# Designing a minibinder against carboxymuconolactone decarboxylase

The target is carboxymuconolactone decarboxylase.

Target sequence: MTSYQLHTADTADETAKEPLRVLEGAFGFVPAAAGLMAHSPALINTFFAAFGHFRGGGTFGPDERQVLLLSNAVANRSAWAVAFHTLESLQDGVEPAVVEAIRQGERPADERMAALSEFTRSLIERKGHVEDAEVVAFKAAGFTEEQVFEVITGVAISAMTNYTANLAGPPLEDAVVPHAWKTGYSTGA

Starting binder: MSKSIEELAPKAKELTELMIELYQRIRAANLNGKPNRSSERDKRIVRRALREFLRDPSNSPEDAEAIVFYAGFLFPDEGRAVLRE

Predicted starting complex, target first:
Amino acid sequence: MTSYQLHTADTADETAKEPLRVLEGAFGFVPAAAGLMAHSPALINTFFAAFGHFRGGGTFGPDERQVLLLSNAVANRSAWAVAFHTLESLQDGVEPAVVEAIRQGERPADERMAALSEFTRSLIERKGHVEDAEVVAFKAAGFTEEQVFEVITGVAISAMTNYTANLAGPPLEDAVVPHAWKTGYSTGA
Amino acid sequence: MSKSIEELAPKAKELTELMIELYQRIRAANLNGKPNRSSERDKRIVRRALREFLRDPSNSPEDAEAIVFYAGFLFPDEGRAVLRE
């Protein structure tokens, strides 16, 4: 049950080829979650559209987007996604100390990034049932009401990639291997 | 969805390939802990190229849509800045 084909643009259904080509161009390889999501054109195309809106239509900066996605990966306990988003965070200029704190389930020293990480993790862990005080704290850290809901877009994107990788258990790509996560880490979160 | 890169007219394909190249160069510099002035120059090159492309009425609407989409993926801040002008 552990051997799902990792699609490329050459092997995928015609309607899934374009997302795979774009992602390969951008990352230099096809992310394993993308190659797996391509088993369903509906899944990969929904992800691709949402990801495009999150990056191009959203209000978070590049470092904030990666803190959000890395935090989701930790909360979803996705070894592949933690490793992948560690690489992405470093490539997008997130401070290594922030990256490491999130990987360890700890609060980053940067207060704005900590608030973002805590809020998105709480949304996942509580299945959207966050308390009013958590929304207040998130806004007090400088985030907007629009961003309260924009985090949900990131959570949805992470559900598609993280659940895919958790279900399929792909090997880490060569570029991602240096950022492997300690899979024995139990998140009380 | 937008045209694939291979379906773009030559000007649009060239811009997309430039964006991919510069995106990867900036990210490699960040990963190595060596962000530099050439990364900021690369962002300015992209912003200028996007502005020139999107303001040129000879480019097809379909190619312009694809460029906006790829810029949103690769250089969202620069793309957003150009679209607000």

All structures and effects described here are computed, and none comes from an experiment.

## Along the target's helices

What happens when the starting binder takes Ile20Leu and Phe73Leu? Ile20 rests on the target's Gly25, while Phe73 lies against its Val22 and Phe51 and makes a backbone hydrogen bond to Arg55.

By the model, the variant is more likely to bind, and it becomes the current lead. Leu20 extends to the target's Ala26, and Leu73 trades Val22 for Phe48 while keeping Phe51 and Arg55. Leucine may fit these surfaces better, though either mutation could be responsible.

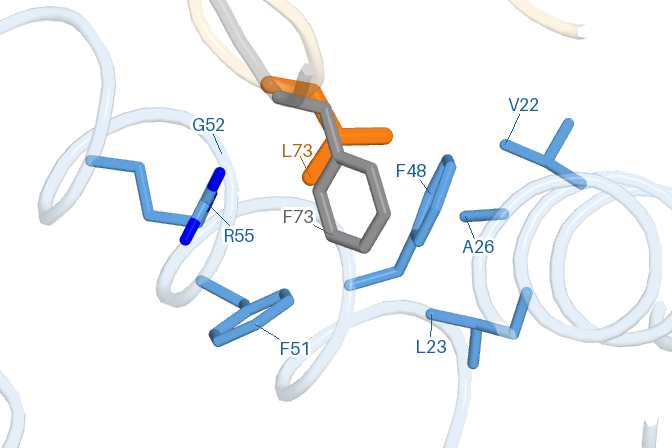
Phe73Leu beside the target's Val22, Phe48, Phe51 and Arg55, with the old side chain gray, the new one orange and target residues blue. Dashes in these pictures mark polar contacts in a single prediction; the text follows the consensus of the predictions, so the two can differ.

How does the current lead respond to Ser4Thr and Arg27His? Ser4 touches the target's Glu18. Arg27 contacts and hydrogen-bonds to the target's Phe27 and Gln91, and forms a salt bridge with Glu88.

Binding becomes more likely in the model, so both mutations carry forward. Thr4 stays on Glu18, while His27 sits against the target's Phe27 and hydrogen-bonds to Glu88 and Gln91. A compact ring may suit this site better than a long charged chain, but this trial cannot separate the two changes.

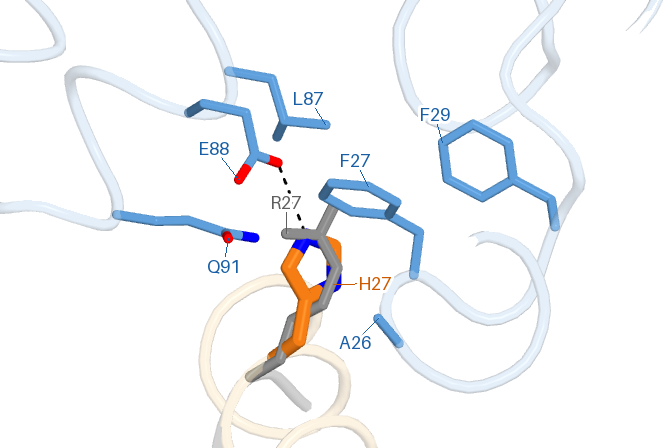
Arg27His near the target's Phe27, Glu88 and Gln91.

What about Leu31Phe with Asp77Met? The binder's Leu31 meets the target's Leu87, and Asp77 just grazes its Pro62.

The model finds this pair far less likely to bind, and it is dropped. Phe31 and Met77 keep the same partners, while the binder's Leu20 loses the target's Val22. These small shifts do not explain so large a decline.

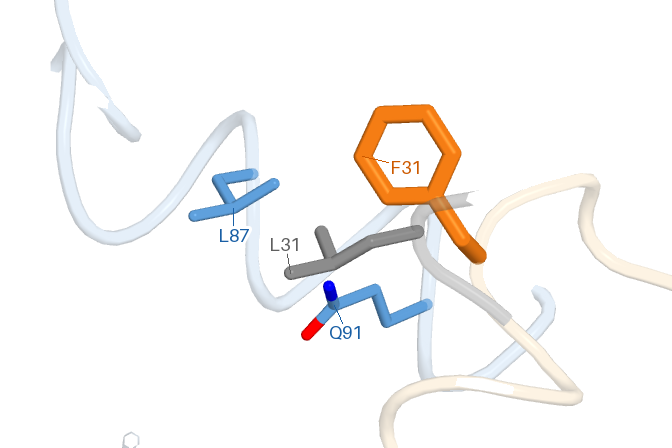
Leu31Phe by the target's Leu87 and Gln91, with the old binder laid onto the new pose.

## The binder's first helix

In the next trial, what do Tyr23Phe and Asp77Asn do? Tyr23, in the binder's first helix, leans on the target's Ala26, and Asp77, in the fourth, is at the edge of its Pro62.

The variant is less likely to bind, by the model, and the current lead stays. Phe23 still meets Ala26, but Asn77 has no lasting contact, and the binder's Arg80 loses a hydrogen bond to the target's Arg55 backbone. Removing a negative charge near the target's arginines could be the cost.

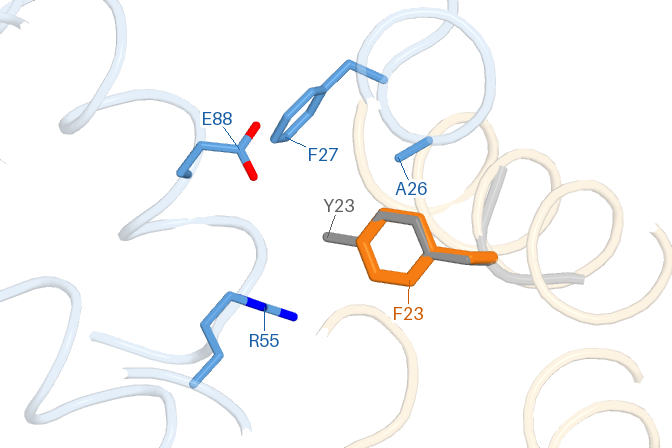
Tyr23Phe near the target's Ala26, Phe27 and Arg55.

What follows from His27Phe alone? The binder's histidine touches the target's Phe27 and Gln91 and hydrogen-bonds to Glu88 and Gln91.

The model rates binding as more likely, making this the current lead. The new ring gives up the side-chain hydrogen bonds but nestles among the target's Phe27, Phe29, Leu87 and Gln91. Elsewhere, the binder's Leu31 reaches Ala175, and its Asp77 forms a salt bridge with Arg65. This mutation is isolated, and it suggests that filling the largely hydrophobic pocket outweighs bonding to its polar rim.

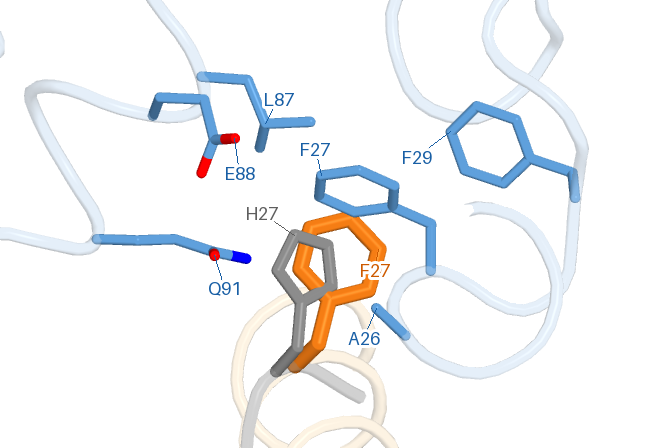
His27Phe among the target's Phe27, Phe29, Leu87, Glu88 and Gln91.

How does Tyr23Phe fare when paired with Gly79Leu? The binder's Tyr23 now touches the target's Ala26 and Phe27, while Gly79 has no regular partner on the target.

This pair is predicted to be more likely to bind, and both mutations are kept. Phe23 holds the same contacts, Leu79 makes no lasting ones, and the binder's Gln24 gains a hydrogen bond to the target's Gly25 backbone. Leucine may steady the fourth helix, since it favors helices more than glycine does. Tyr23Phe has now had opposite outcomes with different partners and backgrounds, so its own effect is unclear.

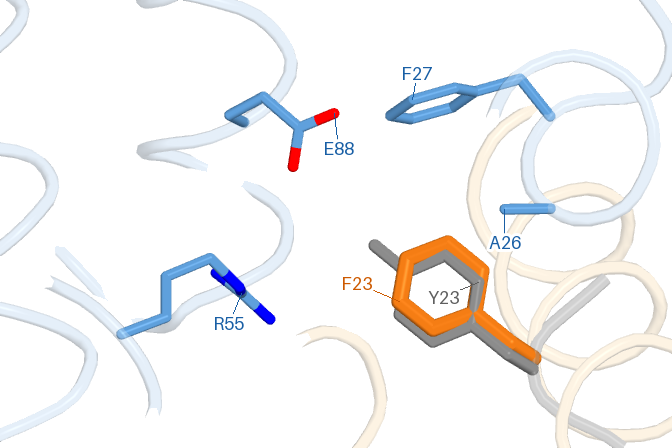
Tyr23Phe beside the target's Ala26, Phe27 and Glu88.

Does the shorter side chain of Gln24Asn make a difference? The binder's Gln24 hydrogen-bonds to the target's Gly25 backbone and lies against Ala26 and Gly28.

By the model, binding is about as likely as before, so Gln24 stays. Asn24 loses those contacts but hydrogen-bonds to the backbone of Ala26. Either amide can apparently find a partner here.

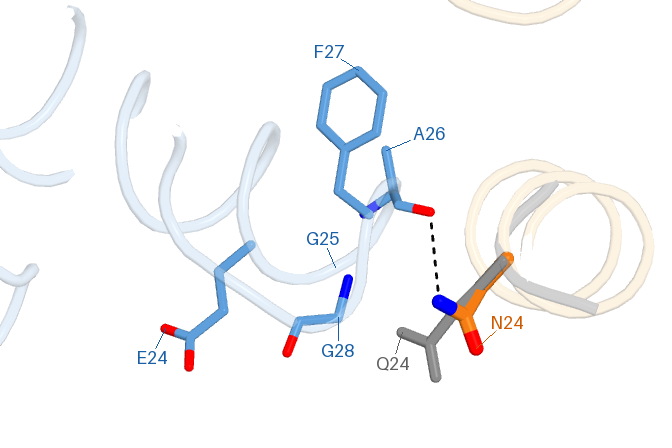
Gln24Asn next to the target's Gly25, Ala26 and Gly28.

## The binder's third helix and its neighbors

What comes of Asn30Thr with Leu74Gln? Asn30, in the binder's first helix, touches the target's Gln91, and Leu74, in the third, only brushes its Ala26 and Arg55.

Binding is far less likely by the model, and neither mutation is kept. The variant cannot be placed reliably on the target, so its contacts are unknown. Leu74 may support the binder's own fold, or the branched threonine may strain its helix.

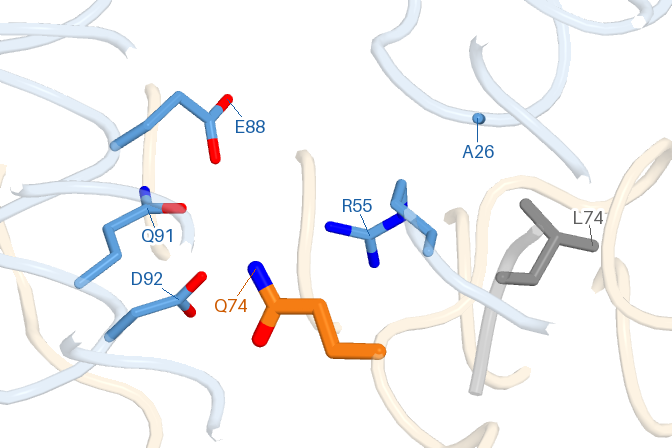
Leu74Gln near the target's Ala26 and Arg55, with the variant laid onto the earlier design's pose.

What if Thr4Ser and Leu73Phe restore two starting residues? Thr4 touches the target's Glu18, and Leu73 lies on its Phe48, Phe51 and Gly52, with a backbone hydrogen bond to Arg55.

The model makes this version less likely to bind, leaving the current lead in place. Ser4 keeps Glu18, and Phe73 retains the leucine's partners while adding the target's Val22 and Leu23. More contacts evidently need not mean a better design. A preference for leucine would agree with the first trial, though neither trial isolates it.

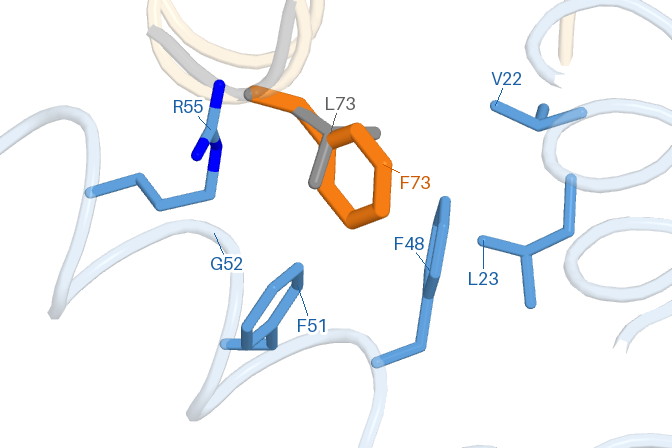
Leu73Phe among the target's Val22, Leu23, Phe48, Phe51 and Gly52.

How do Leu73Lys and Asp77Leu affect the current lead? Leu73 covers the target's Phe48 and Phe51, while Asp77 touches its Pro62 and pairs with Arg65.

Together they leave the binder far less likely to bind in the model, and are discarded. No trustworthy complex emerges. Lysine would bring a charge onto an aromatic patch near the target's Arg55, and leucine cannot form the salt bridge, so either could be at fault.

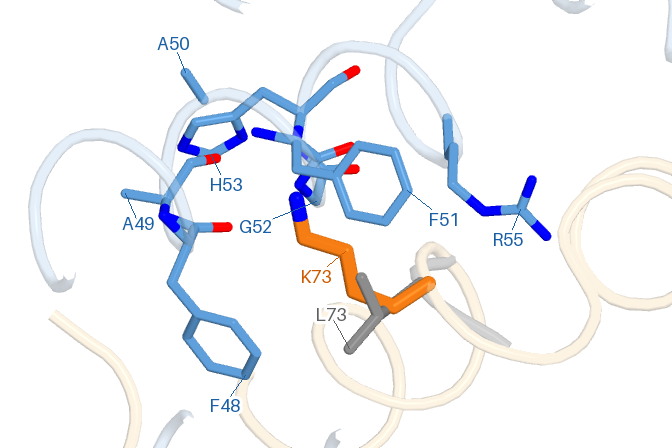
Leu73Lys near the target's Phe48, Phe51 and Arg55, with the variant laid onto the earlier design's pose.

What is the effect of Phe27Arg with Asp77Ala? The binder's Phe27 fills the pocket formed by the target's Phe27, Phe29, Leu87 and Gln91, and Asp77 contacts Pro62 and Arg65.

The model judges the variant less likely to bind, so it is set aside. Arg27 regains the salt bridge to the target's Glu88 but lets go of Phe29 and Leu87, and Ala77 makes no consistent contact. The recovered charge pair probably cannot make up for these losses.

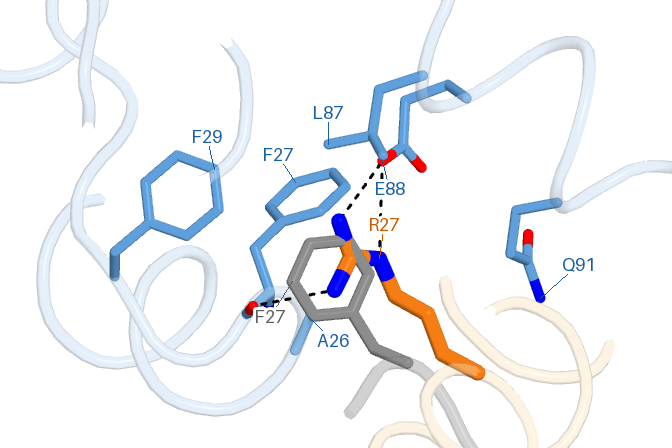
Phe27Arg among the target's Phe27, Phe29, Leu87, Glu88 and Gln91.

Where do Tyr70Asn and Arg80Leu take the design? The binder's Tyr70 hydrogen-bonds to the target's Glu18. Its Arg80 hydrogen-bonds to the Gly58 backbone, though it sits near the like-charged Arg65.

The result is less likely to bind, by the model, and is not carried forward. Neither new residue holds on to the target, and the binder's Leu73 loses Gly52. The missing hydrogen bonds plausibly outweigh any relief from charge repulsion.

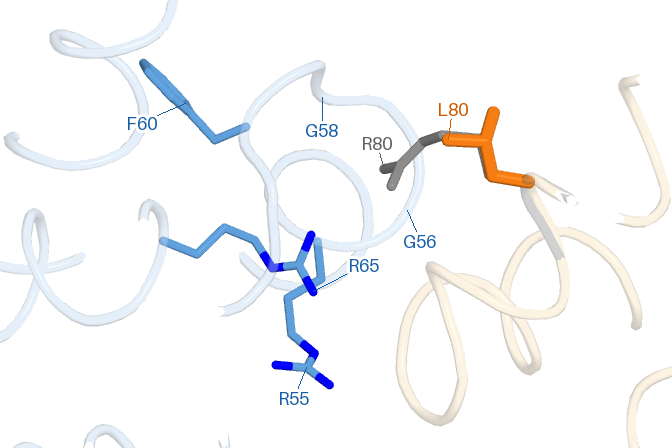
Arg80Leu near the target's Arg55, Gly58 and Arg65.

And what of Tyr70Glu with Arg80Lys? These replace the same binder residues, which bond to the target's Glu18 and Gly58.

The modelled likelihood of binding is essentially unchanged, and the current lead remains. Glu70 has no stable contact, but Lys80 hydrogen-bonds to the target's Arg55 and Gly58 backbones and touches Gly56, still close to Arg65. Read with the previous trial, this hints that a hydrogen-bond donor at position 80 matters more than the tyrosine.

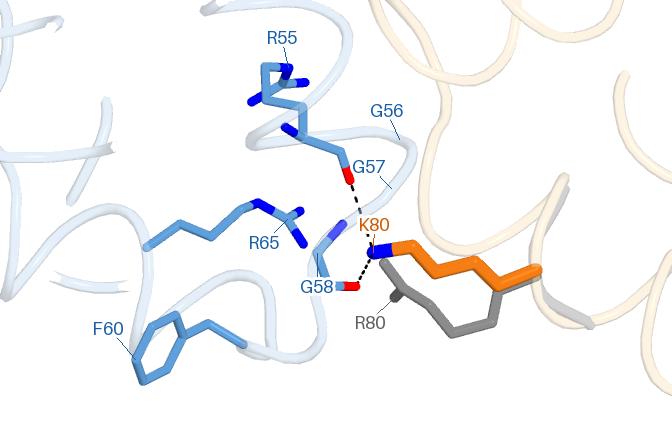
Arg80Lys beside the target's Arg55, Gly56, Gly58 and Arg65.

## Around the target's Ala26, Phe27 and Arg65

What happens with Phe27Ser and Asp77Ile? The binder's Phe27 occupies the pocket by the target's Phe29 and Leu87, and Asp77 forms the salt bridge to its Arg65.

This variant is far less likely to bind, according to the model, and is dropped. Its position on the target is too uncertain to read contacts from. Serine would leave the pocket mostly empty and isoleucine would remove the charge pair, so both may contribute.

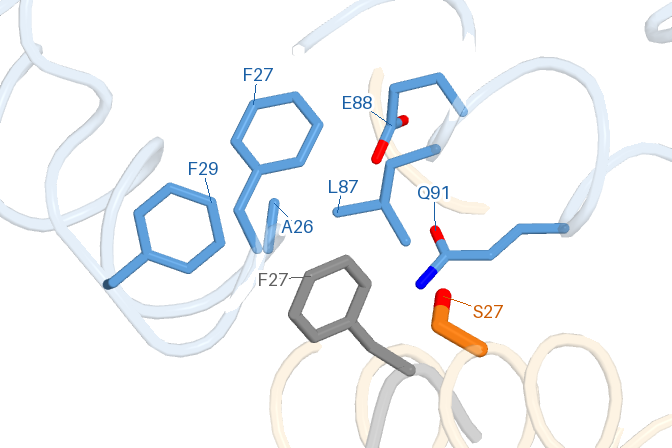
Phe27Ser among the target's Phe27, Phe29, Leu87 and Gln91.

How does Gln24Ile fare by itself? The binder's glutamine lies along the target's Ala26 and Gly28 and hydrogen-bonds to the Gly25 backbone.

This mutation alone makes modelled binding far less likely, so Gln24 is retained. No dependable binding arrangement is found. Since asparagine is tolerated, the likely problem is that isoleucine sets a branched, nonpolar side chain against exposed target backbone, with which it cannot hydrogen-bond.

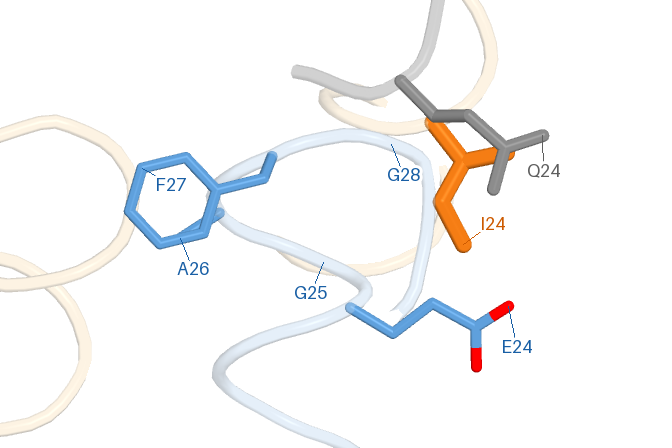
Gln24Ile next to the target's Gly25, Ala26 and Gly28.

What do Leu74Asp and Arg80Met bring? Leu74 makes glancing contact with the target's Ala26 and Arg55, and Arg80 bonds to its Gly58 backbone.

By the model, the pair is far less likely to bind, and the current lead stands. The complex again cannot be modelled with confidence. Methionine cannot donate arginine's side-chain hydrogen bond. Both polar replacements of Leu74 accompany large declines, suggesting a structural role, although neither is tested alone.

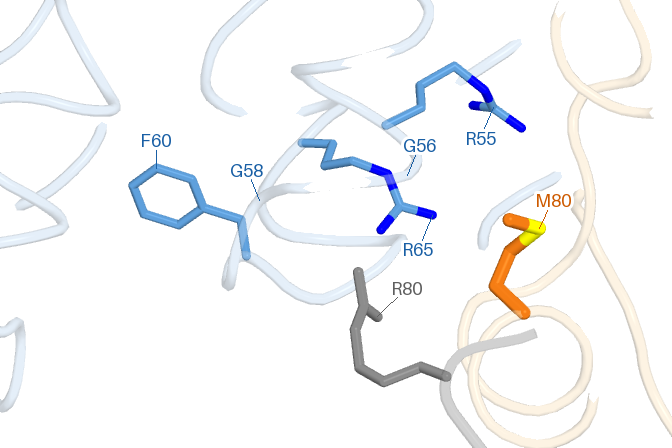
Arg80Met near the target's Arg55, Gly58 and Arg65, with the variant laid onto the earlier design's pose.

## What the target wants from a binder

The best design comes from the sixth trial and carries Ser4Thr, Ile20Leu, Tyr23Phe, Arg27Phe, Phe73Leu and Gly79Leu. The model finds it far more likely to bind than the start and is confident of its interface.

Final binder: MSKTIEELAPKAKELTELMLELFQRIFAANLNGKPNRSSERDKRIVRRALREFLRDPSNSPEDAEAIVFYAGLLFPDELRAVLRE

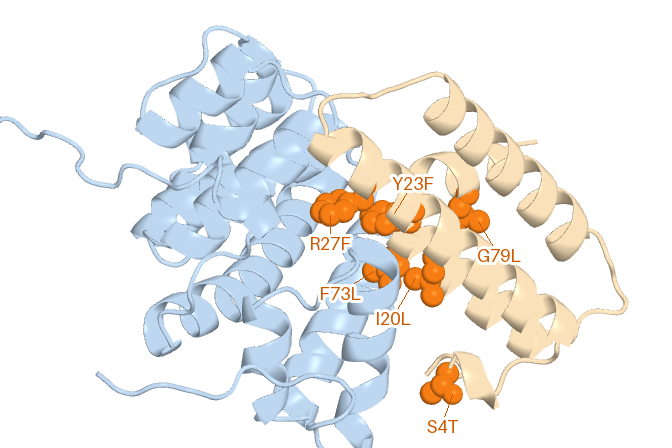
The whole final complex, with the target pale blue, the binder pale orange and the side chains that differ from the start as orange spheres.

The predictions favor phenylalanine at binder position 27, in the pocket of the target's Phe27, Phe29, Leu87 and Gln91, and an amide at position 24, against the Gly25 and Ala26 backbone. Single mutations support both choices.

Paired mutations give softer support for leucine at binder position 73, on the target's Phe48 and Phe51, and at positions 20, 31 and 74. They also favor aspartate at 77, facing the target's Arg65, and arginine or lysine at 80, bonding to its Gly58 backbone. The binder's Tyr70 appears replaceable.

The predictions argue against isoleucine at binder position 24 and, less directly, against a small or charged residue at 27, a charge at 73, a polar residue at 74, loss of the acid at 77 and a nonpolar side chain at 80.